# Side-chain replacements in a minibinder against a UPF0033 domain-containing protein

Our target is a UPF0033 domain-containing protein: MSPIEISCIGETCITEHIVKFRNAYNKAKPGEIFILVGDNELGKKEILKAAEFMGIEIVEIKDSNNQWTIKFRKG

We start from this minibinder: QNRLERAFKKTIREFKKEGVLGKELKEADKLFDKAVKNRGTKKEKKLAKKLYSLLKKMKKKVSGGPIAKNLAQDLQIIAYLFANPN

A model of the two together, with the target as the first chain:
């Protein structure tokens, strides 16, 4: 089964980013990769801080023109 | 920082609709308000620590539906972001 991937593209509200991150995390099974994609730099920072708080492993951060992709591993 | 304040208040309002932990929600709201008032001081750090501790207890106590548990988690995240603005 492919990794859970959730889009935050077009979102500007902090609560939307947090809810999407939490929902993706909760859906993932232990050991699985889950992915968030977005285009708001403040939202990216907020998600990375949420991962830090929750002790969630960040596997990869990619930035391409106008978008970011963050891969996490549910431990 | 105004967006974090709004997010916290919005999440508190949504949590109140669940009808549980009313006293704890009032205390959390008060602690957050005090932390906001003391922004940029060492008192803010102490208040944020108290708030985080309370929110952690609330998450453990919520045995109702997943909505209240998710909201408790969201409050913890927002409080953490507020206390760690870098």

All structures and effects on binding here are computed, not measured.

## p.Arg3His + p.Gly65Gln

We begin with p.Arg3His + p.Gly65Gln, and predicted binding is improved. In binder helix 1, Arg3 makes a salt bridge with target Glu46 and a hydrogen bond to the backbone of target Thr12. His3 trades these for a hydrogen bond to Glu46, still resting against target Ile14 and Leu42. Binder loop position 65 has no lasting contact before or after, but we cannot divide the credit. This variant becomes the reference, our best design so far.

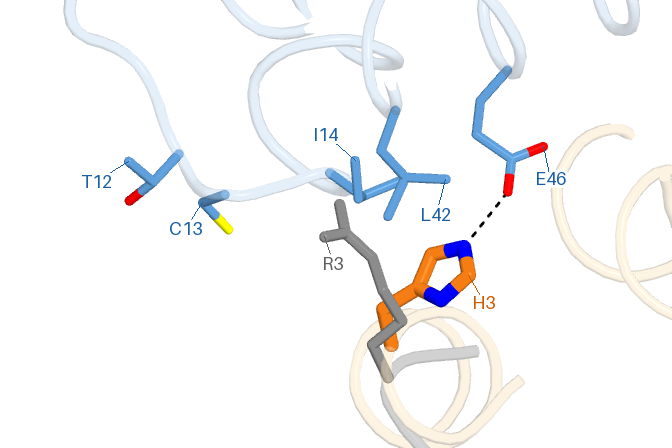
p.Arg3His, with the old side chain gray, the new one orange, and target residues including Ile14, Leu42 and Glu46 blue. Here and below, any dashes link polar atoms that lie close in one sampled model; the discussion ignores those that don't recur across predictions.

## p.Asn70Trp

With p.Asn70Trp, predicted affinity falls sharply. Asn70, in binder helix 4, lies against target Arg22 and hydrogen-bonds to target Asn26. Tryptophan keeps only the Arg22 contact, suggesting that bulk is a poor substitute for a small polar group here.

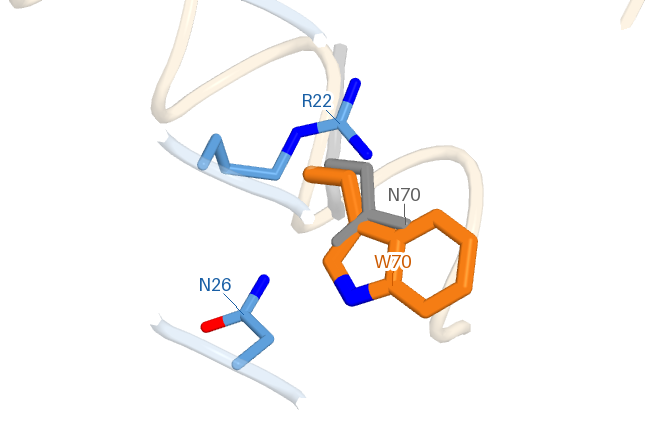
p.Asn70Trp beside target Arg22 and Asn26.

## p.Lys69Arg

Next door, p.Lys69Arg leaves predicted binding essentially unchanged. Both side chains are positive and neither steadily engages the target, which probably explains the indifference. We keep lysine.

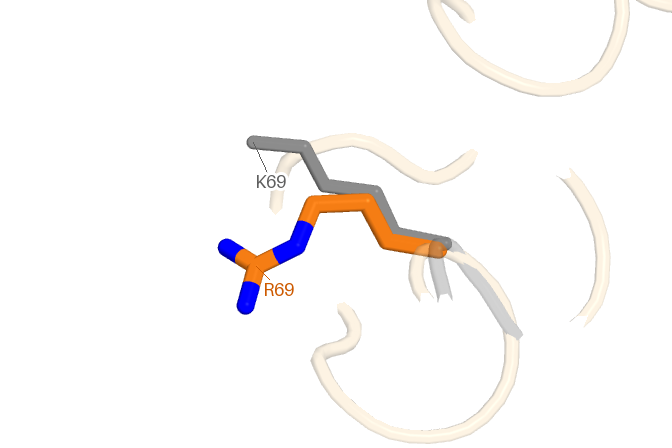
p.Lys69Arg, with no target residue near enough to draw.

## p.Leu4Arg

For p.Leu4Arg, predicted affinity stays about level. Leu4, in binder helix 1, only grazes target Ile14 and Glu46, whereas arginine forms a salt bridge with Glu46. Meanwhile, binder Ile78 loses touch with target Ile18, possibly cancelling the benefit. The reference stands.

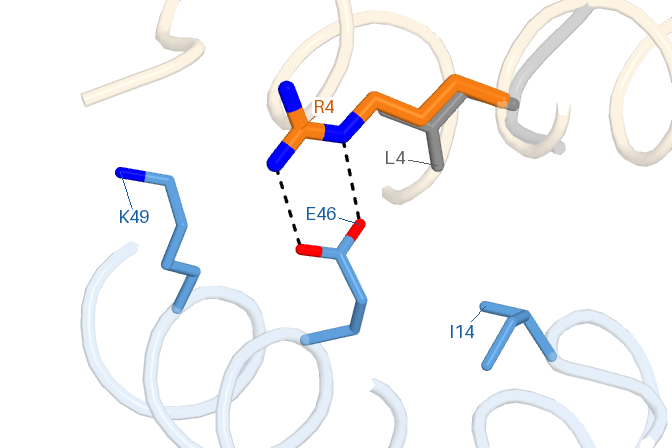
p.Leu4Arg with target Ile14, Glu46 and Lys49.

## p.Asn70Arg

The replacement p.Asn70Arg brings a large predicted loss. This variant cannot be placed reliably on the target, so we have no new contacts to read. A long, positive side chain may be unwelcome beside target Arg22, and may forfeit the bond to target Asn26.

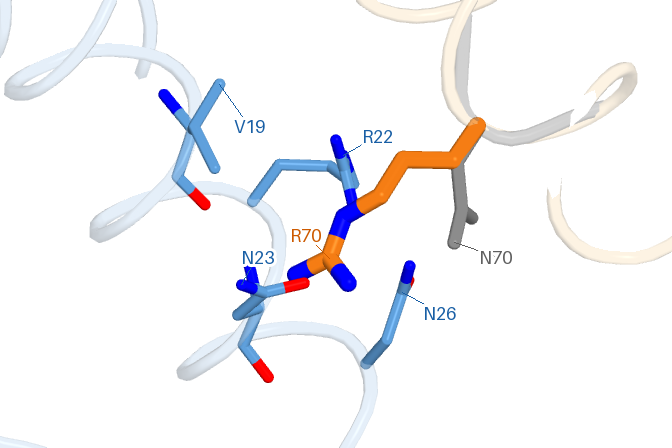
p.Asn70Arg laid onto the reference pose, near target Val19, Arg22, Asn23 and Asn26.

## p.Gln76Asn + p.Leu81Ile

Now take p.Gln76Asn + p.Leu81Ile, both in binder helix 4: predicted affinity rises. The shorter amide at 76 still meets target Phe53. Isoleucine at 81 keeps leucine's contacts with target Glu46 and Lys49 but leaves Ile18, while binder Tyr80 gains contact with target Glu52. Perhaps side chains with less reach let the helix settle better. Both replacements enter the reference.

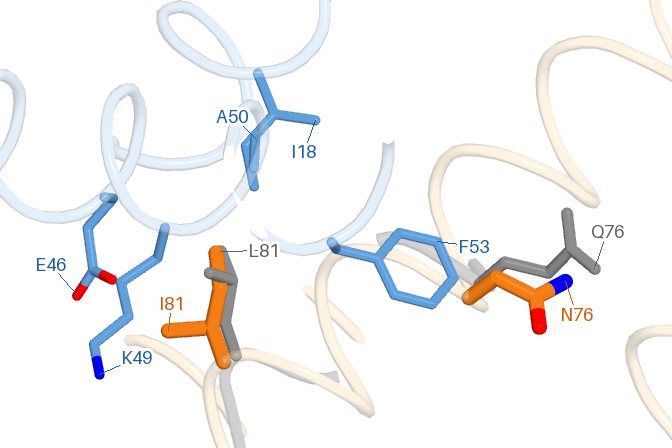
p.Gln76Asn + p.Leu81Ile with target Ile18, Glu46, Lys49 and Phe53.

## p.His3Arg + p.Ile81Leu

Restoring two starting residues, p.His3Arg + p.Ile81Leu, is expected to reduce affinity. Binder Arg3 recovers its bonds to target Glu46 and Thr12, and binder Leu81 and Leu4 reach target Ile14. However, binder Lys10 no longer rests on target Thr15, nor binder Tyr80 on target Glu52. Those losses may outweigh the restored salt bridge, and we keep neither replacement.

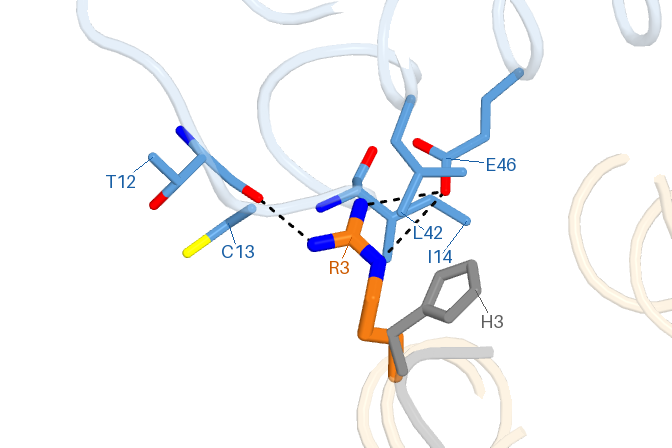
p.His3Arg with target Thr12, Ile14, Leu42 and Glu46.

## p.Asn70Ala

With p.Asn70Ala, predicted binding is reduced. Alanine still touches target Arg22, but its methyl group cannot hydrogen-bond to target Asn26. Binder Gln73 picks up that bond, yet binder Asp74 and Ile78 come away from target Ile18. Since smaller and larger residues both fare worse, asparagine's particular size and polarity seem to matter.

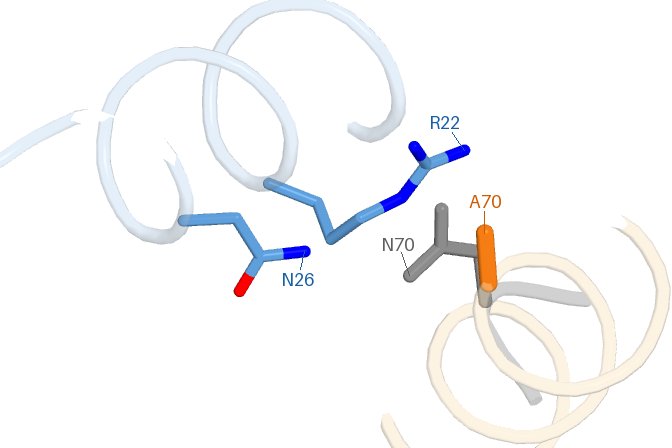
p.Asn70Ala beside target Arg22 and Asn26.

## p.Ala7His + p.Lys10Thr

In binder helix 1, p.Ala7His + p.Lys10Thr gives a predicted loss. Histidine lies against target Thr15 and Ile18, where alanine only skims Thr15. Threonine, though, gives up lysine's contact with Thr15 and its salt bridge to target Glu16, and binder Asp74 and Ile78 again leave Ile18. Either the missing charge or crowding by histidine could be responsible.

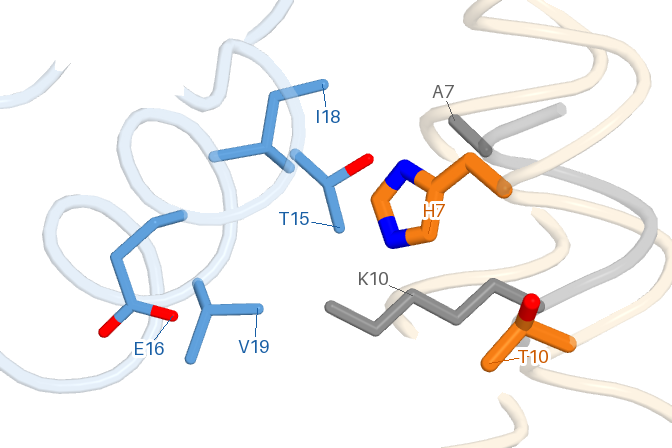
p.Ala7His + p.Lys10Thr with target Thr15, Glu16, Ile18 and Val19.

## p.Asn84Ile + p.Pro85Asn

Predicted affinity falls steeply with p.Asn84Ile + p.Pro85Asn. In the binder's terminal loop, Asn84 and Pro85 make backbone hydrogen bonds to target Lys49 and Lys45, respectively. In their place, Ile84 leans on Lys49 and Asn85 hydrogen-bonds to it, while binder Ile77 loses target Met54. Removing proline's rigidity or adding a branched side chain may reshape the loop.

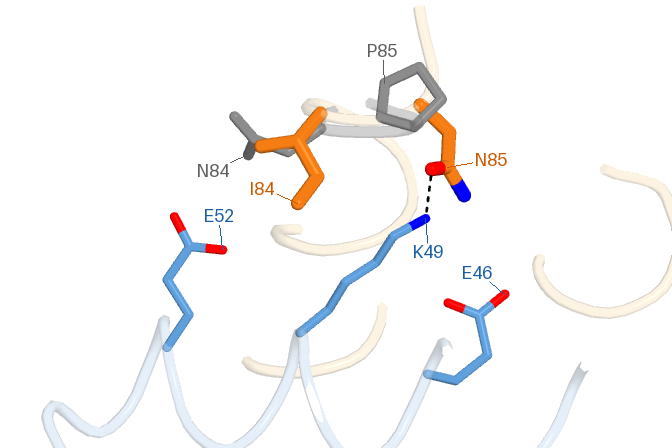
p.Asn84Ile + p.Pro85Asn with target Glu46, Lys49 and Glu52.

## p.Lys10Arg + p.Asn76Pro

The pair p.Lys10Arg + p.Asn76Pro is expected to reduce affinity greatly. In the reference, binder Lys10 engages target Thr15 and Glu16, and binder Asn76 meets target Phe53. The variant yields no trustworthy bound structure. Proline lacks the backbone hydrogen a helix relies on and may disrupt helix 4, but we cannot exclude an effect of arginine.

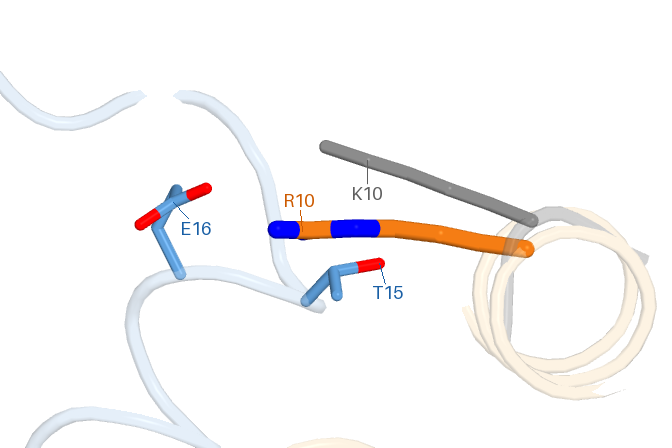
p.Lys10Arg laid onto the reference pose, beside target Thr15 and Glu16.

## p.Tyr52Leu + p.Ile81Leu

With p.Tyr52Leu + p.Ile81Leu, predicted binding is about unchanged. Position 52, in binder helix 3, has no stable contact in this comparison, and either residue at binder position 81 touches target Glu46 and Lys49. Binder Tyr80 loses target Glu52, perhaps offset by gains such as a backbone bond from binder Pro85 to Lys49. We retain the reference.

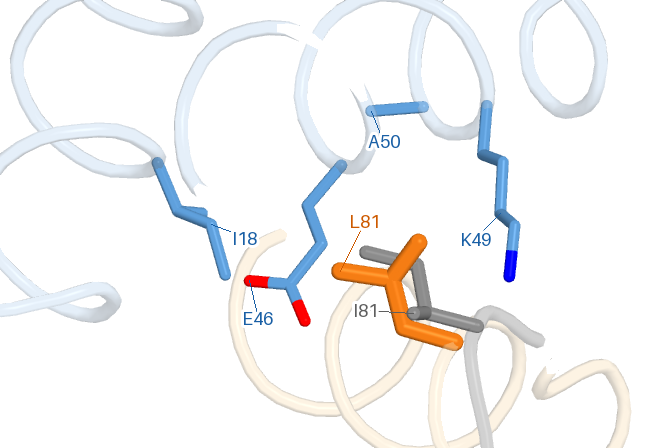
p.Ile81Leu with target Ile18, Glu46, Lys49 and Ala50.

## p.Ile81Ala

The replacement p.Ile81Ala produces a predicted gain. Alanine keeps the contact with target Lys49 but releases target Glu46, and binder His3 and Leu4 now nestle against that glutamate. A plausible reading is that a small side chain makes room for helix 1 to engage it. Ala81 joins the reference.

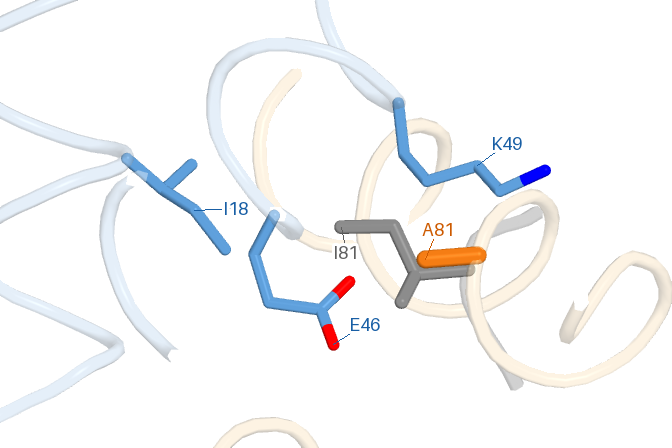
p.Ile81Ala with target Ile18, Glu46 and Lys49.

## p.His3Leu

With p.His3Leu, predicted binding is greatly reduced. Histidine contacts target Ile14, Leu42 and Glu46 and hydrogen-bonds to the last, whereas the leucine variant's placement is uncertain. Leucine could suit the nonpolar neighbours but offers the carboxylate no partner, which may explain the loss.

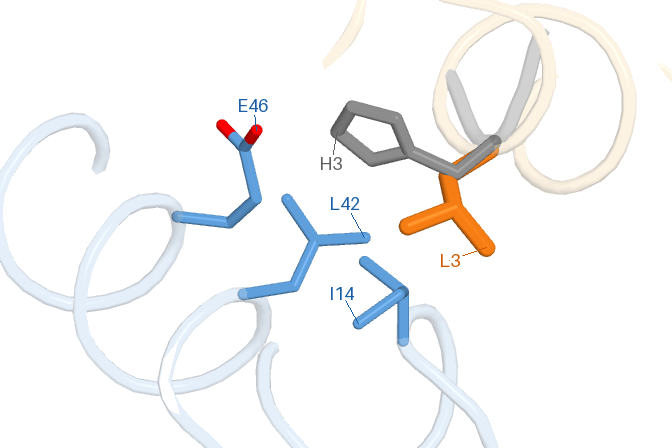
p.His3Leu laid onto the reference pose, with target Ile14, Leu42 and Glu46.

## p.Gln73Thr + p.Asn86Leu

A large predicted loss follows p.Gln73Thr + p.Asn86Leu. Position 73, in binder helix 4, makes only glancing contact either way. At the binder's tip, leucine lies along target Lys45 and Lys49 without asparagine's backbone bond to Lys49. Binder Pro85 also loses its bond to Lys45, and binder Ala81 leaves Lys49. Weaker loop anchoring is a likely cause, although neither replacement is tested alone.

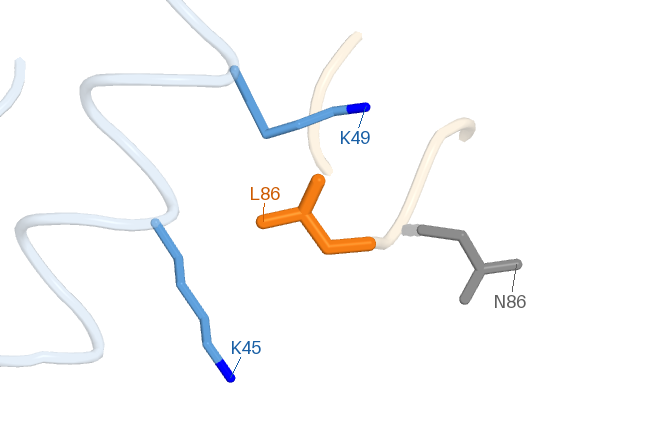
p.Asn86Leu beside target Lys45 and Lys49.

## p.Tyr52Leu

On its own, p.Tyr52Leu is expected to enhance affinity. In the current reference, binder Tyr52 touches target Phe53, while leucine has no persistent contact, so the contacts do not explain the gain. The earlier, neutral result with this replacement comes from a different background and includes p.Ile81Leu. We keep Leu52.

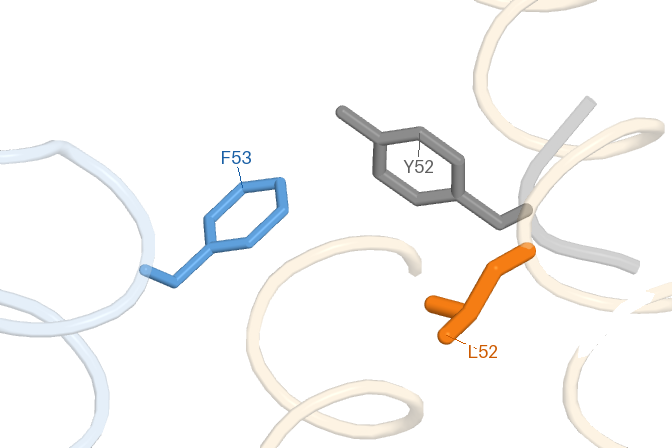
p.Tyr52Leu beside target Phe53.

## p.Arg3His + p.Tyr52Leu + p.Gly65Gln + p.Gln76Asn + p.Leu81Ala

These replacements make up our best design, with predicted binding greatly improved over the start: QNHLERAFKKTIREFKKEGVLGKELKEADKLFDKAVKNRGTKKEKKLAKKLLSLLKKMKKKVSGQPIAKNLAQDLNIIAYAFANPN

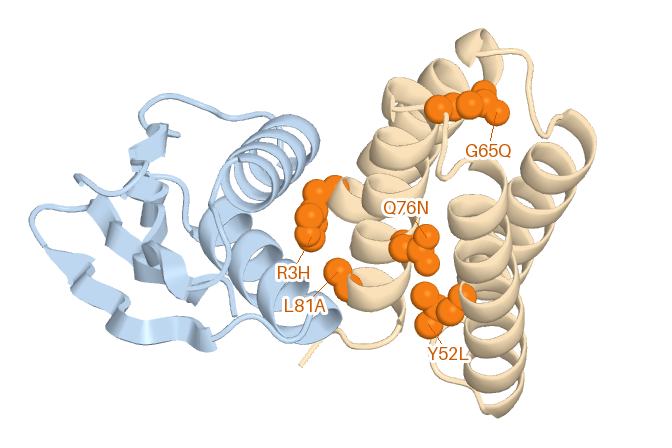
The final complex, with the target pale blue, the binder pale orange and the side chains that differ from the start as orange spheres.

So what does this target want? The predictions favor a nonpolar core on binder helix 4, with Ile77, Ile78 and Tyr80 together covering target Ile18, Ala50, Phe53 and Met54. At its edges, binder Asp74 pairs with target Arg22, and Tyr80 hydrogen-bonds to target Glu52. These binder positions are never varied, so their roles rest on modelled contacts alone.

Among the binder positions we do vary, the predictions favor histidine at 3, which offers both packing and a hydrogen bond to target Glu46, and a small residue at 81. They prefer asparagine at 70, although its bond to target Asn26 is absent from the final model. Leucine is favored at 52 for reasons that remain unclear. Binder Lys10, Gln65 and Asn76 have support only from paired replacements, as does the Asn84–Pro85–Asn86 loop, whose backbone holds target Lys49.

The predictions argue against tryptophan, arginine or alanine at binder position 70 and leucine at 3. Less certainly, they also disfavor proline within helix 4 and bulky nonpolar residues in the terminal loop.